Side-chain preferences of a minibinder against an EthD domain-containing protein

The target was an EthD domain-containing protein with the sequence: MNSMPKYLLMALALISLIACKTSQVSTTPSPAAGMFKVAILYPNGDDKTFDMDYYEKKHMPMVAGHLGSNLKFYEIDKGTAGRTPADKVPFVAIGYFYISDVAEYNKAIAQNRDAIIGDIKNYTNIQPVINISEIRQVVGNNTK

The starting binder had the sequence: MMTYEEAKAELDRRMREIDELFEELMEANPGNEEAQVALNHFYQQASLDYAFALWELEKEDQQ

Predicted structure:
Amino acid sequence: MNSMPKYLLMALALISLIACKTSQVSTTPSPAAGMFKVAILYPNGDDKTFDMDYYEKKHMPMVAGHLGSNLKFYEIDKGTAGRTPADKVPFVAIGYFYISDVAEYNKAIAQNRDAIIGDIKNYTNIQPVINISEIRQVVGNNTK
Amino acid sequence: MMTYEEAKAELDRRMREIDELFEELMEANPGNEEAQVALNHFYQQASLDYAFALWELEKEDQQ
């Protein structure tokens, strides 16, 4: 009789701990509808160069630092194929920023414009093309 | 034929005019998010155009 309240309290604590763990948000970044996607595209061409190592290790981390908590995650893509095997890949590289607030993104870019744009010559002679889009849907392959 | 200094001064003057126009149009459109997004996109493109034009000019001057 006297030991039952102790085990009941321990069981309630374990249930609370389990409920807390099961309610934790995943730490794996993923795109979601309502996020915005900033694409920084580097078009291929004659006499174009791109230092991927600098982009990965220096430029993109610096920009991400300026974007702060508005940035949910980013991707760095290397172009591997185009429309045909005979064509050059259309984009040497693409950077993607996944953000929640376009106005805060614009503010961060404007406040750090000289640092961000001025660093481009350190890794490429390609003028990037920039596109901002809203993620409307994310559809997985859930069907069997 | 423009010298390097004259060409750079012209680029700087044009960019300064763009800076002033951007600020004026942003102030004229408070709370208009669609207009401000378009203005910020234009301004970023203009800033890239300026940077790449300046670097091309510097490359030619080094020859």
């Amino acid at each position: 009789m006297n030991s039952m309240p102790k085990y009941l309290l321990m069981a309630l604590a374990l249930i609370s701990l389990i409920a807390c763990k099961t309610s934790q948000v995943s730490t794996t970044p993923s795109p979601a509808a309502g996020m915005f996607k900033v694409a920084i595209l580097y078009p291929n061409g004659d006499d174009k160069t791109f230092d991927m190592d600098y982009y990965e290790k220096k430029h993109m981390p610096m920009v991400a630092g300026h974007l702060g908590s508005n940035l949910k995650f980013y991707e760095i893509d290397k172009g591997t194929a185009g429309r045909t095997p005979a064509d050059k890949v259309p984009f040497v590289a693409i950077g993607y920023f996944y953000i929640s607030d376009v106005a805060e993104y614009n503010k961060a870019i404007a406040q750090n414009r000289d640092a961000i744009i001025g660093d481009i010559k350190n890794y490429t002679n390609i003028q990037p093309v920039i596109n901002i889009s809203e993620i409307r849907q994310v559809v997985g392959n859930n069907t069997k | 034929m423009m010298t390097y200094e004259e060409a750079k001064a012209e680029l700087d003057r044009r960019m300064r005019e763009i800076d002033e126009l951007f600020e004026e149009l942003m102030e004229a459109n408070p709370g208009n998010e669609e207009a401000q997004v378009a203005l910020n996109h234009f301004y970023q493109q203009a800033s890239l155009d300026y940077a790449f034009a300046l670097w091309e000019l510097e490359k030619e001057d080094q020859q």

All structures and binding effects described here were predicted by computation, and none was observed experimentally.

(1) The first mutant, with lysine in place of Pro30, ranked about level with the starting design, which remained the template. Neither side chain made lasting contact with the target from this binder loop, which probably explained the tolerance. New contacts from binder Val37 to target Ala103 and Asn106 brought no evident advantage.

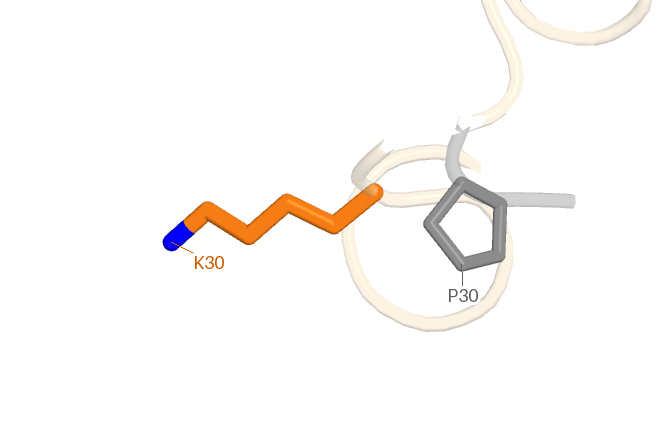
Lysine in place of Pro30, with no target residue near enough to draw; close-ups show old side chains gray, new ones orange and target residues blue. These views use one predicted model apiece and draw its polar contacts as dashes; the discussion ignores those that don't recur across predictions.

(2) Alanine in place of Ser47, glutamate in place of Asp49 and tyrosine in place of Trp55, all in helix 2, gave a poorer predicted binder. Ala47 still lay against target Arg113, but Glu49 lost the hydrogen bond to target Gln127. Tyr55 rested on target Asn125, whereas the larger tryptophan had covered Ile120 and Lys121. Either loss could have been responsible.

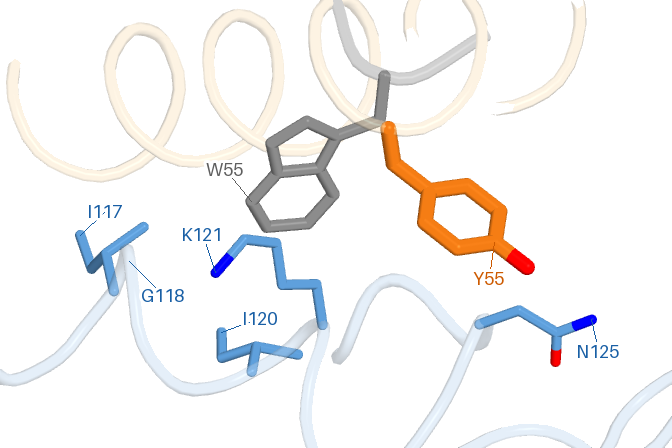
Tyrosine in place of Trp55, beside target Ile120, Lys121 and Asn125.

(3) With threonine in place of His41, aspartate in place of Ser47 and leucine in place of Asp49, the mutant ranked far worse. In the template, these helix 2 residues had respectively grazed target Ile130, leaned on Arg113 and hydrogen-bonded to Gln127. A leucine side chain could not supply that bond, but the mutant was not placed reliably enough for contacts to explain the result.

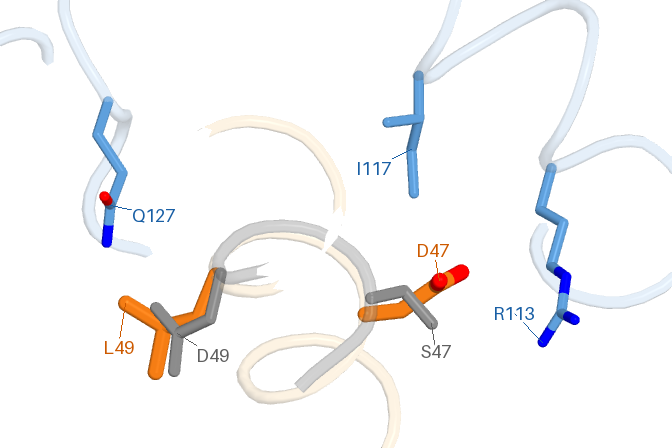
Aspartate in place of Ser47 and leucine in place of Asp49, with target Arg113, Ile117 and Gln127.

(4) Methionine in place of Gln44 was predicted to boost binding. From helix 2, the glutamine had only brushed target Tyr105, Ile109 and Ile130, whereas methionine packed against Ile109, Arg113, Ile117 and Ile130. A flexible, nonpolar side chain apparently suited this isoleucine-rich surface better than an amide. Although binder Ser47 lost its contact with target Arg113, this mutant became the template.

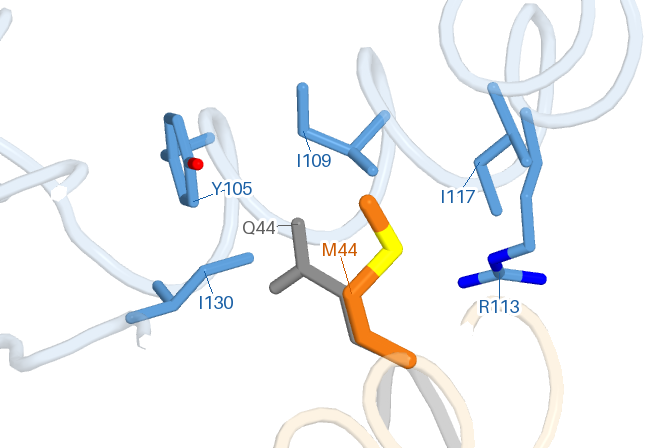
Methionine in place of Gln44, among target Tyr105, Ile109, Arg113, Ile117 and Ile130.

(5) Aspartate in place of Arg16, glutamine in place of Glu33 and histidine in place of Tyr50 together scored above the template and were carried forward. In helix 2, Glu33 had sat near the like-charged target Asp101. Neutral Gln33 hydrogen-bonded to that residue and the Val102 backbone, and packed against target Phe36. His50 skimmed target Arg113, while position 16 in helix 1 stayed out of contact. Elsewhere, binder Met15 and Asp19 engaged target Arg113, but binder Met44 lost target Ile109 and Ile117. Relief of charge repulsion was a plausible cause, though never isolated.

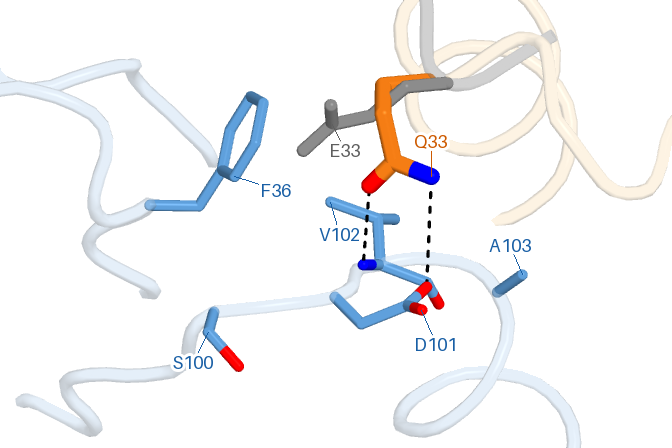
Glutamine in place of Glu33, with target Phe36, Asp101 and Val102 and the old binder overlaid on the new pose.

(6) Isoleucine in place of Met44, asparagine in place of Asp49 and leucine in place of Phe52 produced a far poorer predicted binder. Along helix 2, Met44 had contacted target Ile130, Asp49 had bonded to target Gln127, and Phe52 had covered target Ile120 and loop residues Ile126 to Pro128. No dependable model of the complex emerged, so the cause remained unresolved.

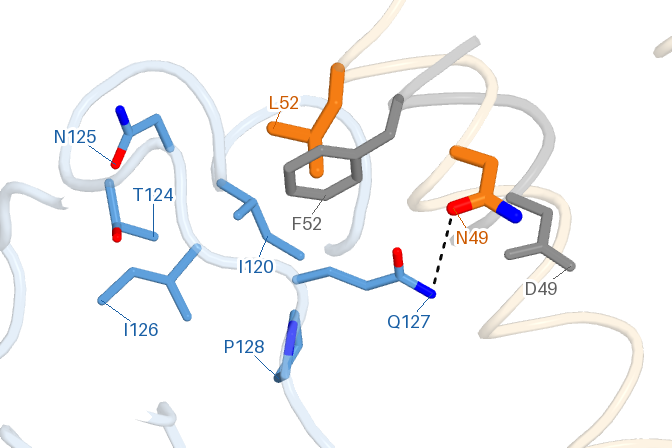
Leucine in place of Phe52 and asparagine in place of Asp49, near target Ile120, Ile126, Gln127 and Pro128.

(7) The mutant with tyrosine in place of each of Met15, His50 and Trp55 scored far below the template. Tyr15 in helix 1 scarcely reached target Arg113, against which methionine had packed, and Tyr50 made no stable contact. Position 55 traded target Gly118, Ile120 and Lys121 for Asn125. The binder also shifted, and its Phe22 and Met26 left target Asn106, suggesting a disturbance beyond the mutated sites.

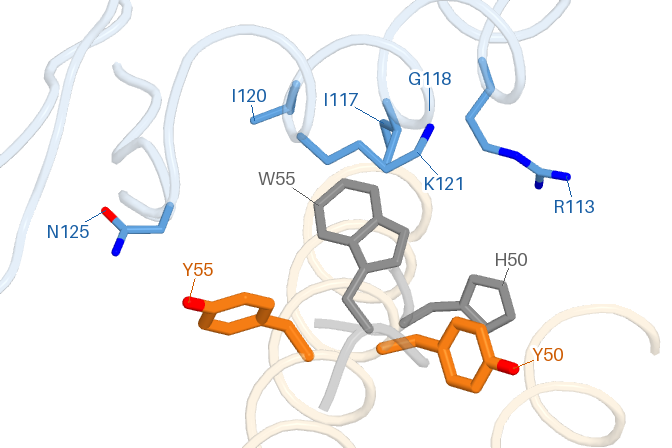
Tyrosine in place of Trp55 and of His50, with target Arg113, Ile120, Lys121 and Asn125.

(8) Aspartate in place of Asn32 left predicted binding essentially unchanged, and the template was kept. This binder loop position had no persistent target partner before or after, so the added negative charge presumably had little to attract or repel.

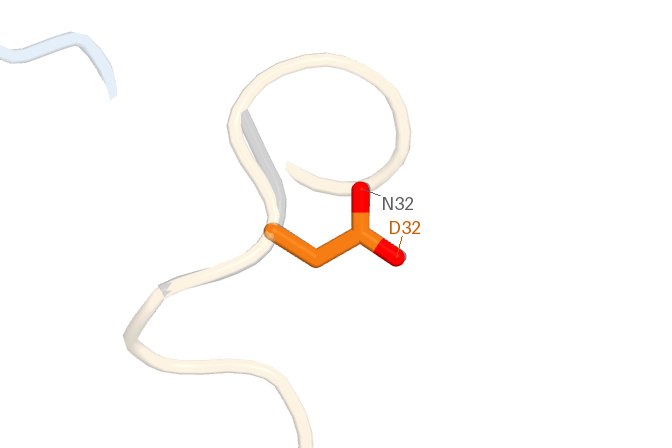
Aspartate in place of Asn32, with no target residue close enough to show.

(9) Tyrosine in place of Phe52 was predicted to diminish binding. The new helix 2 residue hydrogen-bonded to the backbone of target Ile126 and Gln127 and still lay against Gln127, but gave up packing with Ile120, Ile126 and Pro128. Binder Trp55 also lost target Ile120. The added hydrogen bonds apparently did not repay the lost nonpolar contact.

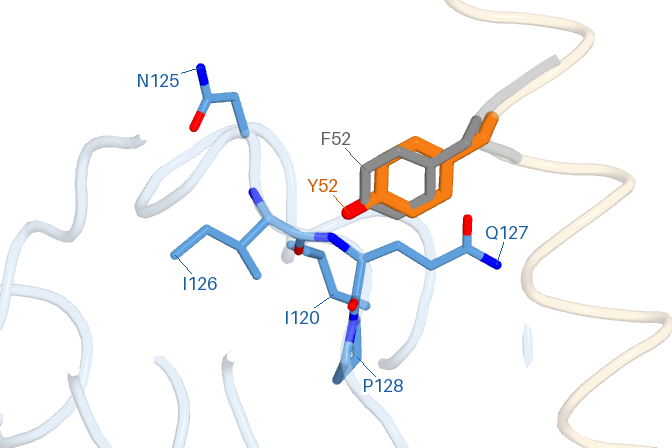
Tyrosine in place of Phe52, beside target Ile120, Ile126, Gln127 and Pro128.

(10) Glutamate in place of Leu21, threonine in place of Glu23 and valine in place of Met26, all in helix 1, gave a better predicted binder, which became the template. Position 21 stayed clear of the target, Thr23 came into marginal contact with target Ala110, and Val26 met target Asn106 and Lys107 as methionine had. These small differences did not explain the gain.

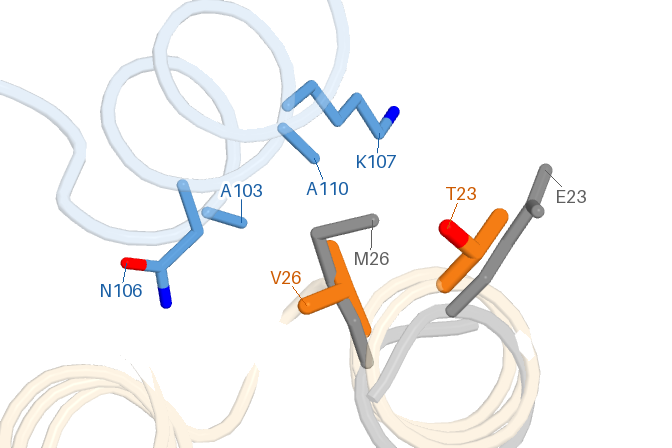
Valine in place of Met26 and threonine in place of Glu23, with target Asn106, Lys107 and Ala110.

(11) With arginine in place of Tyr43, tyrosine in place of Leu48 and glutamate in place of Phe52, all in helix 2, the mutant was far inferior by the score. Arg43 bonded to the target Asn106 backbone and kept Ala110, but lost Ile109 and Arg113. Tyr48 retained leucine's partners and added target Ile120. Glu52 merely grazed target Gln127, where phenylalanine had spanned Ile120 and Asn125 to Gln127. Exchanging two well-packed rings for charged groups probably contributed.

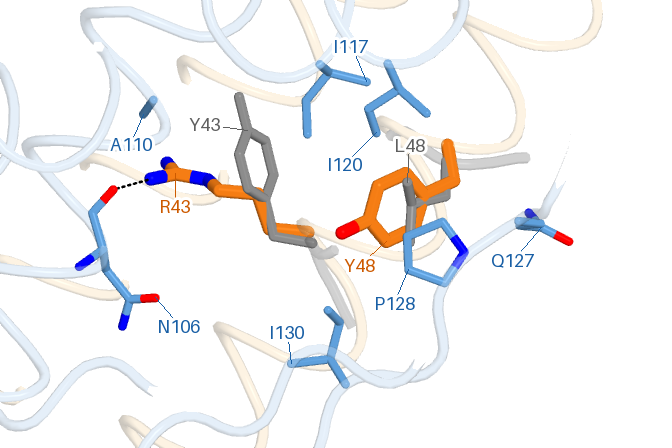
Tyrosine in place of Leu48 and arginine in place of Tyr43, with target Asn106, Ala110, Ile117 and Ile120.

(12) Methionine in place of Leu39, threonine in place of Asn40 and leucine in place of Phe52, again in helix 2, ranked far worse. Position 39 lost a faint contact with target Asn106, while Thr40 preserved the hydrogen bond to it and the packing with target Ile132, adding Tyr105. Leu52 kept only a glancing contact with target Gln127. Hydrophobicity alone therefore seemed insufficient at position 52, although leucine was never tested singly.

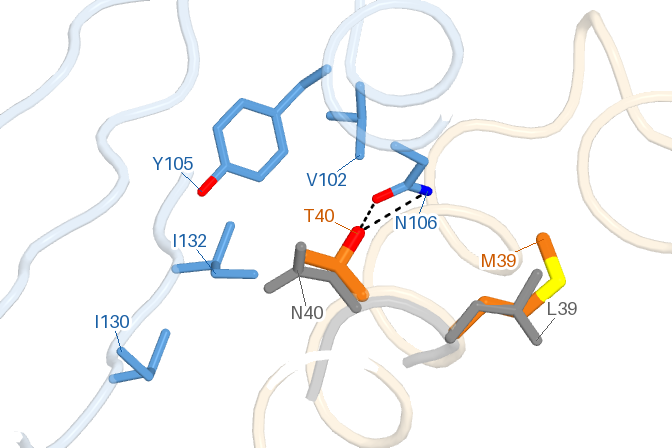
Threonine in place of Asn40 and methionine in place of Leu39, near target Tyr105, Asn106 and Ile132.

(13) Glutamine in place of Phe22 scored on a par with the template and was not adopted. The helix 1 ring had rested on target Asn106 and Ala110, which glutamine hardly reached. That packing thus appeared dispensable.

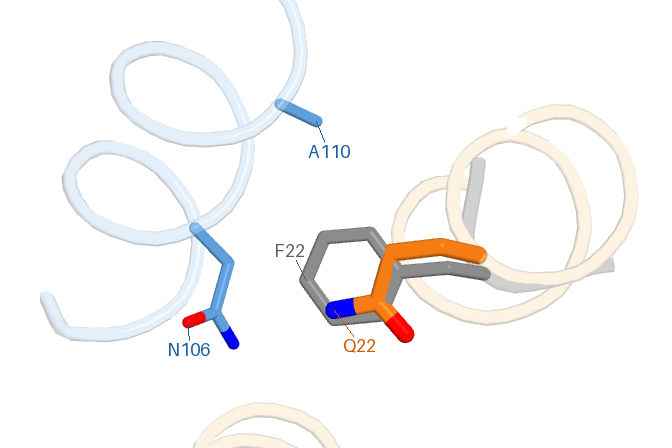
Glutamine in place of Phe22, beside target Asn106 and Ala110.

(14) Alanine in place of Asp19, arginine in place of Ala51 and histidine in place of Phe52 were predicted to diminish binding greatly. Helix 1 lost its salt bridge to target Arg113. In helix 2, the long Arg51 reached target Ile117, Ile120 and Gln127, but His52 only skimmed Gln127. Binder Leu48 also left target Ile117 and Ile130, and binder Asp49 lost its hydrogen bond. Arginine may have displaced its neighbours, but the three effects could not be separated.

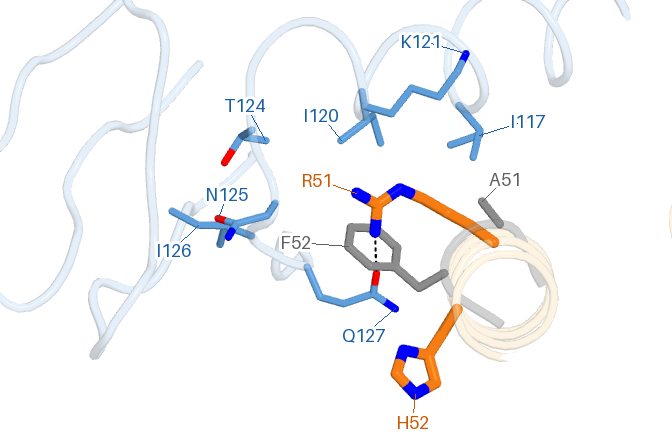
Arginine in place of Ala51 and histidine in place of Phe52, with target Ile117, Ile120 and Gln127.

(15) Phenylalanine in place of Tyr43 ranked much like the template, which was retained. This helix 2 ring still lay against target Ile109, Ala110 and Arg113, but no longer hydrogen-bonded to Arg113. The hydroxyl seemed unnecessary, although a new salt bridge between binder Glu27 and target Lys107 may have compensated.

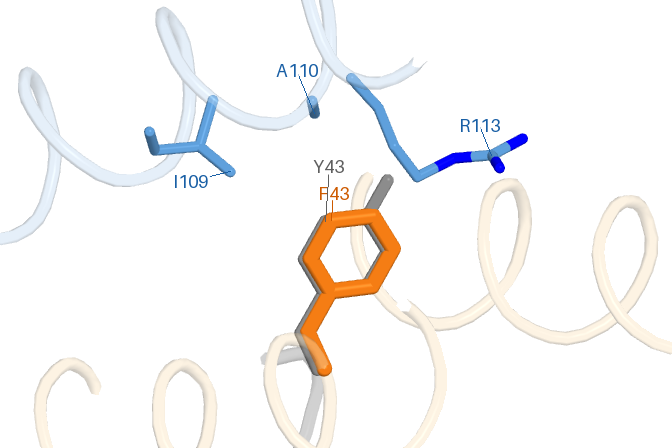
Phenylalanine in place of Tyr43, with target Ile109, Ala110 and Arg113.

(16) Isoleucine in place of Val37, alanine in place of Ser47 and tyrosine in place of His50 made no appreciable difference to the score and were not kept. In helix 2, the larger Ile37 added target Phe36 to Val102 and Ile132, Ala47 loosened contact with target Arg113, and position 50 remained peripheral. Target Ile117 passed from binder Leu48 to Met44, and binder Tyr43 stopped packing against target Arg113. Gains and losses may have cancelled.

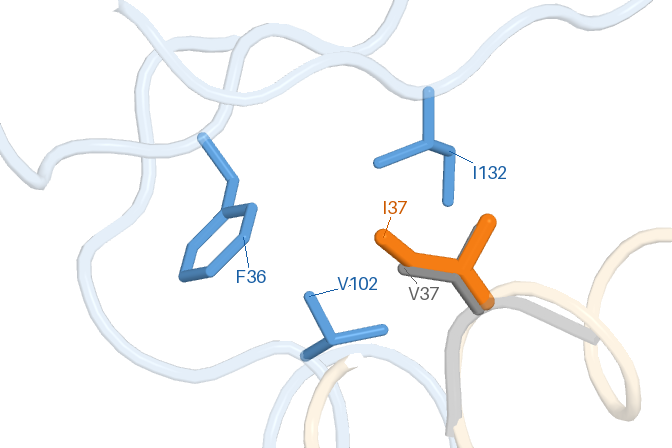
Isoleucine in place of Val37, beside target Phe36, Val102 and Ile132.

The best design was mutant 10, which combined the mutations of mutants 4, 5 and 10 and ranked far better than the starting binder. Its sequence was: MMTYEEAKAELDRRMDEIDEEFTELVEANPGNQEAQVALNHFYMQASLDHAFALWELEKEDQQ

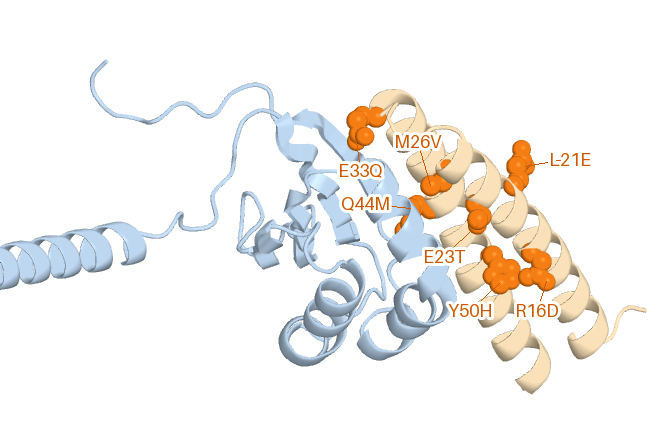
The final complex, with the target pale blue, the binder pale orange and side chains differing from the start as orange spheres.

The predictions favored a largely nonpolar helix 2 face against this target. In the confidently modelled final interface, binder Met44 met target Ile130, and binder Leu48 lay against target Ile117, Gln127, Pro128 and Ile130. Phenylalanine was preferred at binder position 52, against target Ile120 and the Asn125 to Gln127 loop, with tryptophan at 55 over target Gly118, Ile120 and Lys121. Either tyrosine or phenylalanine served at 43. Polar contacts surrounded this face: binder Asp19 paired with target Arg113, binder Gln36 and Asn40 with target Asn106, binder Asp49 with target Gln127, and the neutral binder Gln33 with the target Val102 backbone.

The predictions most consistently disfavored replacing binder Phe52, where even an added hydroxyl was costly, and glutamine was inferior to methionine at 44. Combined mutations also argued, less directly, against tyrosine at 55 and against glutamate at 33, near target Asp101.